Reading the interface of a nanobody with a BadM/Rrf2 regulator

The target is a BadM/Rrf2 family transcriptional regulator from Campylobacterota, possibly just one domain of it.

Target sequence: MLLTRASEYALLSLDKIRKSEQPIGSEQLARELCIPKSFLAKILHNLAKQEILESHRGAQGGFTIKAGMDQISVYDVILAAEGKSPAVFDCTQYAENCPNGSIGGCAISPFLATFQGKIDDFLNELTLDQLFVD

Starting nanobody: EVQLVESGGGQVETGGSLRLSCQASGSVSSIRRMAWFRQRPGKEREFVATIQWRISFTTYGSSVKGRFTISRDNAKSTVYLQMNSLKPEDTAVYYCYAEQRGRRSWGQGTQVTVSS

Backbone model:
């Protein structure tokens, strides 16, 4: 499974924020979700940069949902949180990370490409309102 | 389904700039991402740039990064490719691409010719 802690924390944060009547700050979210504060702050910043969240300043500041939950997919959240597409295996990005060690001719490369495509399609079709069931 | 119409191609000298446009029509509400591809003479079609339709995340092919910029205007259902510092190896037919649930759509292409 290639989803990292960044994607996990992004989704958990979005679930918490969507249920709140008020903006939630990163420190409060970090405490409620038991997530490292500095790591979560970076994730929330990236989600706001991509306009999935809106950042509010001031004493009652924090984050609110900006994007429509039926319009944003899990794939979009992963891209925002990770800064890169969700690769199934690291060797698809770097030859030296390939377990086979082959350059230009990995025997399972066609399977990896097909599998990656199926994962991408699934994540792109899964919107946040479909993921988050109350 | 989605129909894609490219425009803005033409002839330009090395070091010049062009801006391509691609307007989508039909079932545009289901577009997930749009992209530009190109096919150079005697070569396979290759990736140039992509933009997510619902967020601003973009990715570029290594040969164009820093010189080309993809952008979008969702209200006009249009994606753009700003091509700067053009080189003769950028000569190609440029294709617009749209991905939507269950379908992939291609434009007919627009020729870009960079003279030396």

The site combines helical target residues, including Q50, Y75, D76, L79, D121, N124 and E125, with loop residues such as E51, I52, Q71, G83 and K84. Numbering is sequential along each chain, with no antibody scheme applied. Every structure and binding effect here, however plausible, is computed rather than measured.

Each round changes the incumbent, the best binder so far. Binder position 32 lies in CDR1, positions 52 to 57 in CDR2, and 101 and 102 in CDR3.

Round 1 changes F to V at position 57. The phenylalanine rests on target L79 and G83, and its backbone hydrogen-bonds to target Q50. What does a small, branched side chain do here?

Prediction: The variant is expected to be a weaker binder, and it has no reliable pose. Valine probably cannot cover the surface that the ring does.

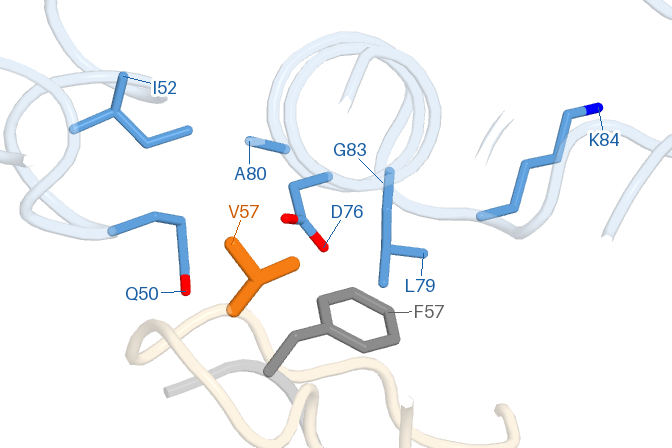
F to V at position 57 near target Q50, L79 and G83, with the old side chain gray, the new one orange and target residues blue. Only one of the repeated predictions is pictured each time, with dashes for its possible hydrogen bonds; only those that persist from model to model count as bonds in the text.

Round 2 changes G to Y at position 102, where glycine makes no consistent target contact. Does adding a ring matter?

Prediction: Predicted binding is essentially unchanged, and the incumbent stays. The tyrosine only grazes target D121, apparently too little to count.

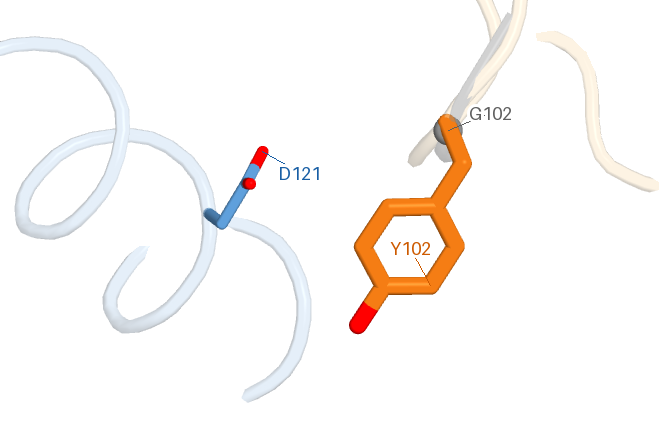
G to Y at position 102 near target D121, with the old binder laid onto the new pose.

Round 3 changes R to K at position 54 and I to L at position 55. The arginine forms a salt bridge with target D76, and the isoleucine lies against target I52 and D76. How do close chemical relatives fare?

Prediction: The pair is predicted to impair binding, and its placement is uncertain. Charge and hydrophobicity are preserved, so shape may matter at one or both positions.

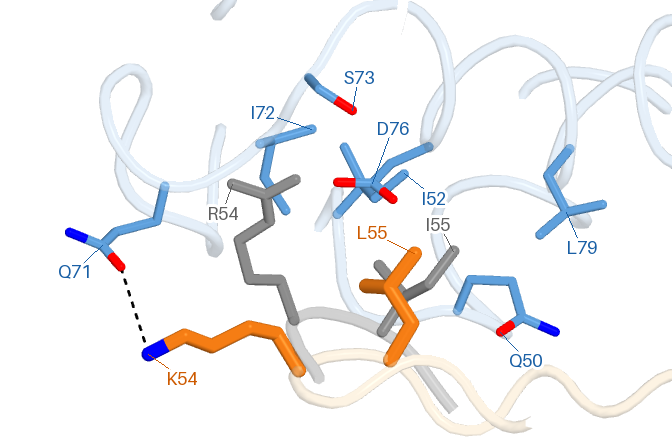
R to K at position 54 and I to L at position 55, near target I52 and D76.

Round 4 changes the same residues, with the same contacts: R to Y at position 54 and I to Q at position 55. What follows from an aromatic beside an amide?

Prediction: This design is inferior by the score and gives no trustworthy pose. Either the missing charge or the added polarity at 55 could be responsible.

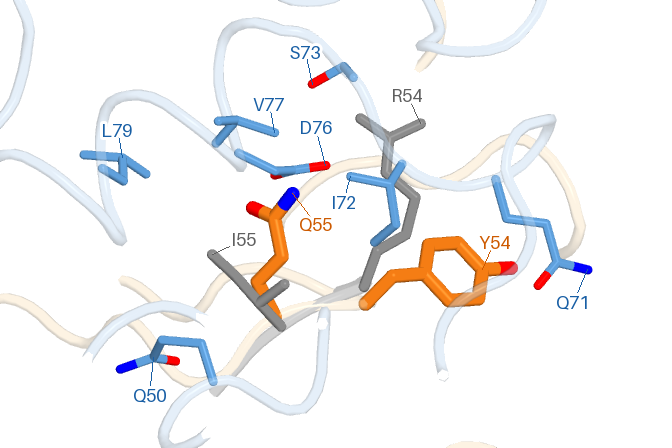
R to Y at position 54 and I to Q at position 55, laid onto the earlier pose near target Q50, Q71 and D76.

Round 5 changes R to Y at position 54 and F to Y at position 57. The old residues bridge to target D76 and contact target Q50, L79 and G83, respectively. How do two tyrosines compare?

Prediction: The variant is predicted to bind better and becomes the incumbent. The pose shifts, putting binder Y54 against target Q71 and binder Y57 against target L79 and K84. Binder R32 gains a hydrogen bond to the backbone of target Q71, while binder Q52 meets target Y75 and hydrogen-bonds to target N124. The resettled interface may explain the gain, though neither change can be credited alone. Since Y54 is acceptable here, glutamine at 55 becomes the likelier problem in round 4.

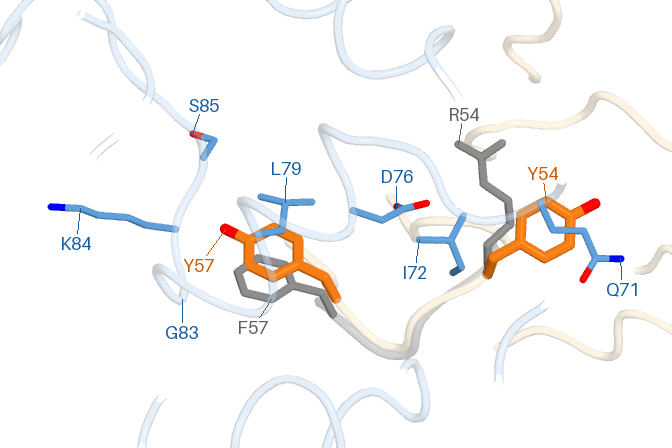
R to Y at position 54 and F to Y at position 57, near target Q71, D76, L79 and K84.

Round 6 changes Y to I at position 54 and S to A at position 56. The tyrosine touches target Q71, and the serine's backbone hydrogen-bonds to target Q50. What comes of removing both hydroxyls?

Prediction: Predicted binding is reduced, so both changes are dropped. Binder I54 lies against target I72, and binder A56 just brushes target Q50. Binder Y57 gains a hydrogen bond to the backbone of target G83 but leaves target K84, and binder I55 leaves target L79. Looser packing along the loop is a plausible cause.

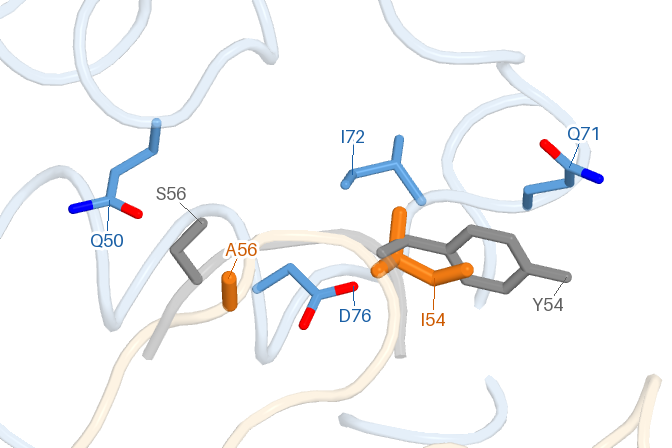
Y to I at position 54 and S to A at position 56, near target Q50, Q71 and I72.

Round 7 changes Q to R at position 52. The glutamine packs against target Y75 and L79 and hydrogen-bonds to target D76 and N124. What does a positive charge do among these neighbours?

Prediction: The change is predicted to improve binding and is carried forward. Arginine keeps the packing and the bond to target N124, and forms a salt bridge with target D76. That charge pairing probably outweighs the loss of binder R32's bond to target Q71.

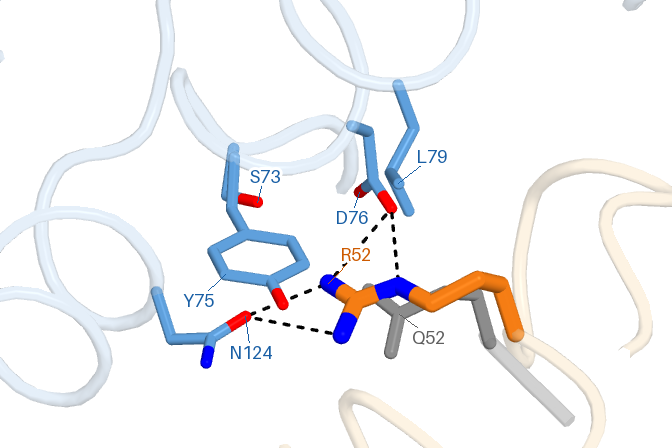
Q to R at position 52, near target Y75, D76, L79 and N124.

Round 8 changes Y to R at position 57, where the ring lies on target L79, G83 and K84. How does arginine fit this spot?

Prediction: The variant is expected to be a much weaker binder, with no dependable pose. A flexible, charged chain is probably a poor substitute for a ring on leucine and glycine, especially beside a lysine.

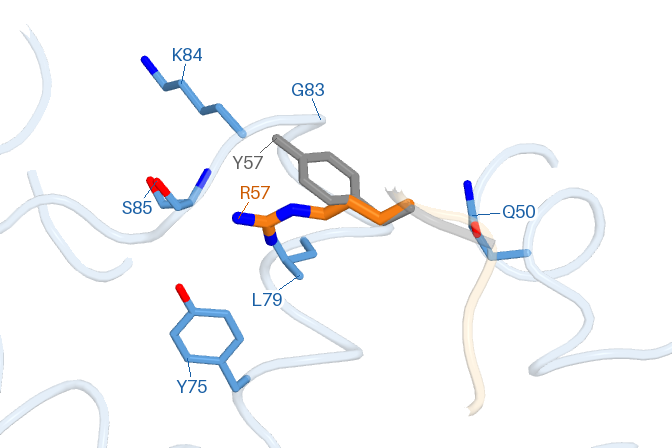
Y to R at position 57, laid onto the earlier pose near target L79, G83 and K84.

Round 9 changes R to Y at position 32 and R to P at position 101. The first arginine hydrogen-bonds to the backbone of target N124, and the second touches target E125. What happens without these charges?

Prediction: Predicted binding is about the same, and neither change is kept. In a shifted pose, binder Y32 rests on target N124 and binder P101 on target E125, while binder E99 moves away from the like charge of target D121. Neither arginine seems essential, although gains and losses could be cancelling.

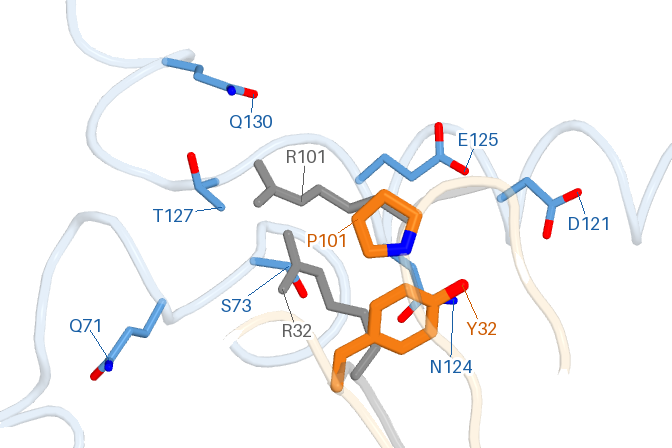
R to Y at position 32 and R to P at position 101, near target D121, N124 and E125.

Round 10 changes I to A at position 55. The isoleucine sits among target Q50, I52, D76 and L79. What is the effect of shortening it?

Prediction: The design is far inferior by the score and cannot be placed with confidence. Alanine likely leaves a partly hydrophobic hollow unfilled. With leucine and glutamine also appearing in lower-ranked pairs, the fit may depend on isoleucine's particular shape.

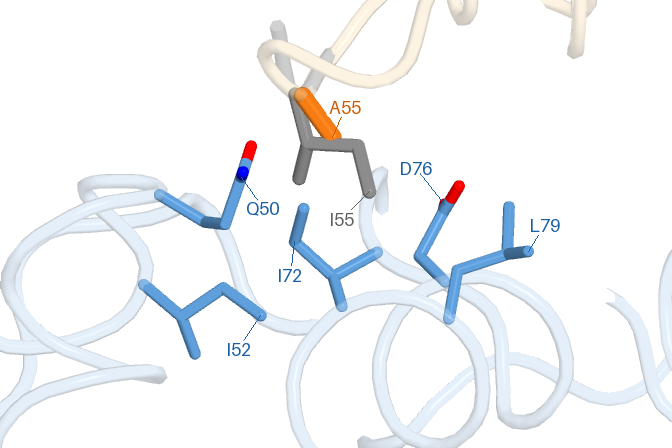
I to A at position 55, laid onto the earlier pose near target Q50, I52, D76 and L79.

Round 11 changes I to N at position 55 and Y to R at position 57. Between them, the old residues cover target Q50, I52, D76, L79, G83 and K84. How does a more polar loop behave?

Prediction: It is predicted to bind far worse, and no clear pose emerges. Arginine at 57 is already very costly alone, so the asparagine's share is unknown.

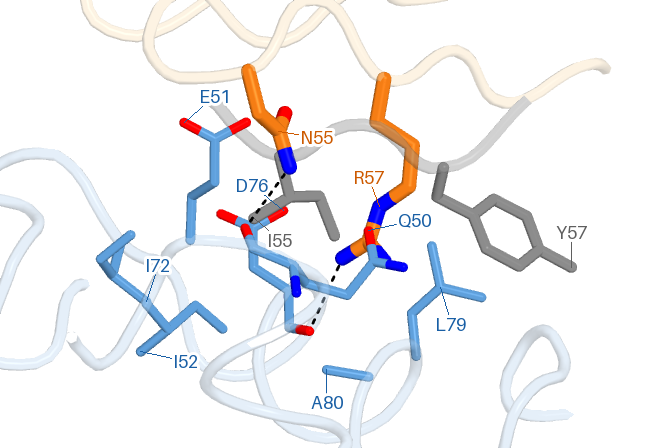
I to N at position 55 and Y to R at position 57, near target Q50, I52, D76 and L79.

Round 12 changes R to S at position 52 and Y to L at position 57. The arginine engages target Y75, D76, L79 and N124, and the tyrosine covers target L79, G83 and K84. Where do smaller side chains leave the design?

Prediction: Predicted binding is greatly reduced, and the pose is unresolved. Serine cannot form the salt bridge and leucine lacks a flat face, so either or both may be to blame.

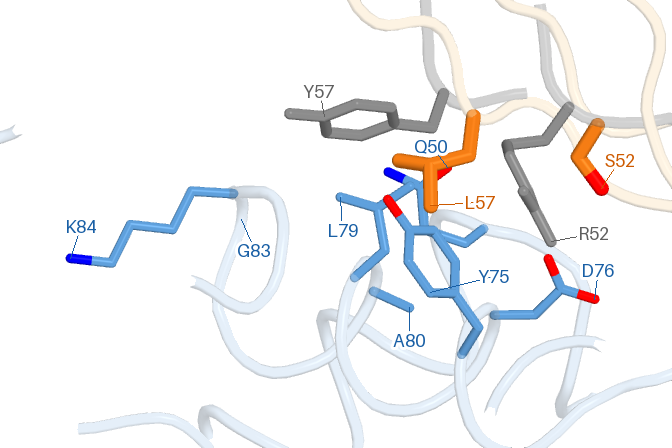
R to S at position 52 and Y to L at position 57, near target Y75, D76, L79 and G83.

Round 13 changes Y to I at position 54 and Y to S at position 57. The first ring touches target Q71, the second target L79, G83 and K84. What happens when both are replaced?

Prediction: The pair is predicted to impair binding severely. Binder I54 still reaches target Q71, but binder S57 retains only target L79. The lost coverage at 57 is a likely contributor, though it is not isolated.

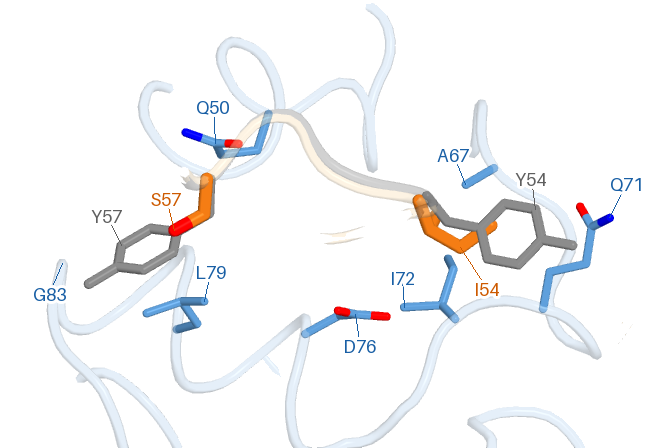
Y to I at position 54 and Y to S at position 57, near target Q71, L79 and G83.

Round 14 changes those same tyrosines, on target Q71 and the patch around target L79: Y to R at position 54 and Y to I at position 57. How does the original arginine work with a hydrophobic partner?

Prediction: This variant is expected to be a far weaker binder and lacks a convincing pose. The starting design accommodates R54, which points suspicion at the missing ring at 57, although R54 might also compete with binder R52 for target D76.

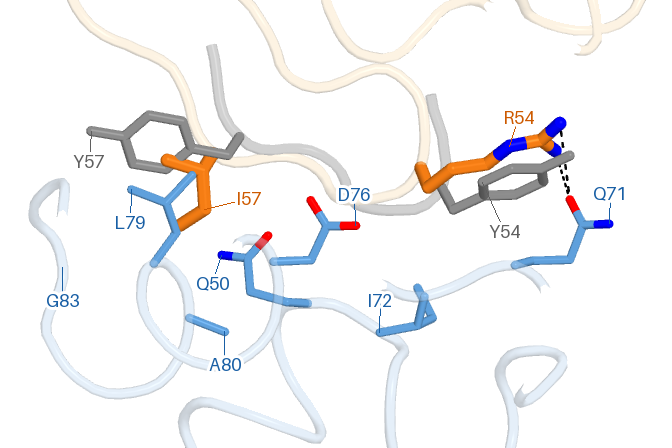
Y to R at position 54 and Y to I at position 57, near target Q71, D76, L79 and G83.

Round 15 changes R to Y at position 32 and S to P at position 56. The arginine hydrogen-bonds to the backbone of target N124, and the serine's backbone to target Q50. What do these two rings do to the interface?

Prediction: The design is superior by the score and becomes the incumbent. Binder Y32 lies against target N124 and E125, and binder P56 against target Q50 and E51. Binder Y57 gains contact with target Q50 and a hydrogen bond to the backbone of target G83. Binder I55 loses target L79, and binder G102 loses a backbone bond to target E125. Proline may stiffen the loop while adding packing, but its effect is not separated from the tyrosine's.

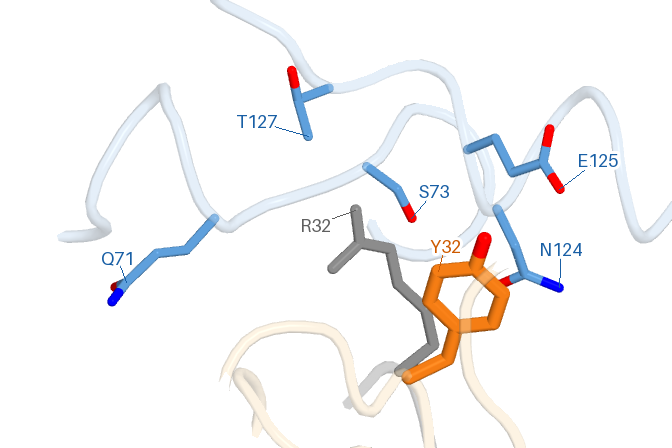
R to Y at position 32, near target N124 and E125.

The best design overall carries Y32, R52, Y54, P56 and Y57. It is predicted to bind far better than the starting nanobody, with a confidently modelled interface.

Final sequence: EVQLVESGGGQVETGGSLRLSCQASGSVSSIYRMAWFRQRPGKEREFVATIRWYIPYTTYGSSVKGRFTISRDNAKSTVYLQMNSLKPEDTAVYYCYAEQRGRRSWGQGTQVTVSS

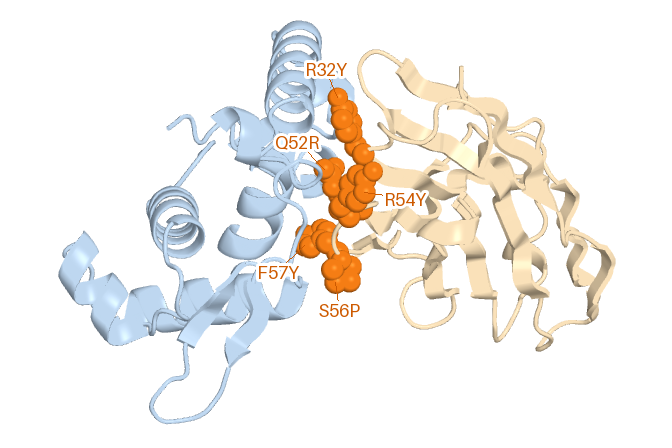
The whole final complex, with the target pale blue, the binder pale orange and side chains that differ from the start as orange spheres.

For this target, the predictions favor an interface carried by CDR2. The best-supported choices are arginine at binder position 52 to pair with target D76, isoleucine at 55 to fit against target Q50, I52 and D76, and an aromatic ring at 57 over target L79 and G83. They also favor tyrosine at 54 on target Q71, proline at 56 on target Q50 and E51, and tyrosine at 32 on target N124 and E125, though these gains come only from paired changes.

CDR3 appears more tolerant at positions 101 and 102. Binder R104 forms a salt bridge with target D121 and binder E99 sits near that same negative charge, but neither position is tested. Above all, the predictions argue against shrinking or making polar the side chain at 55, and against giving up the ring at 57.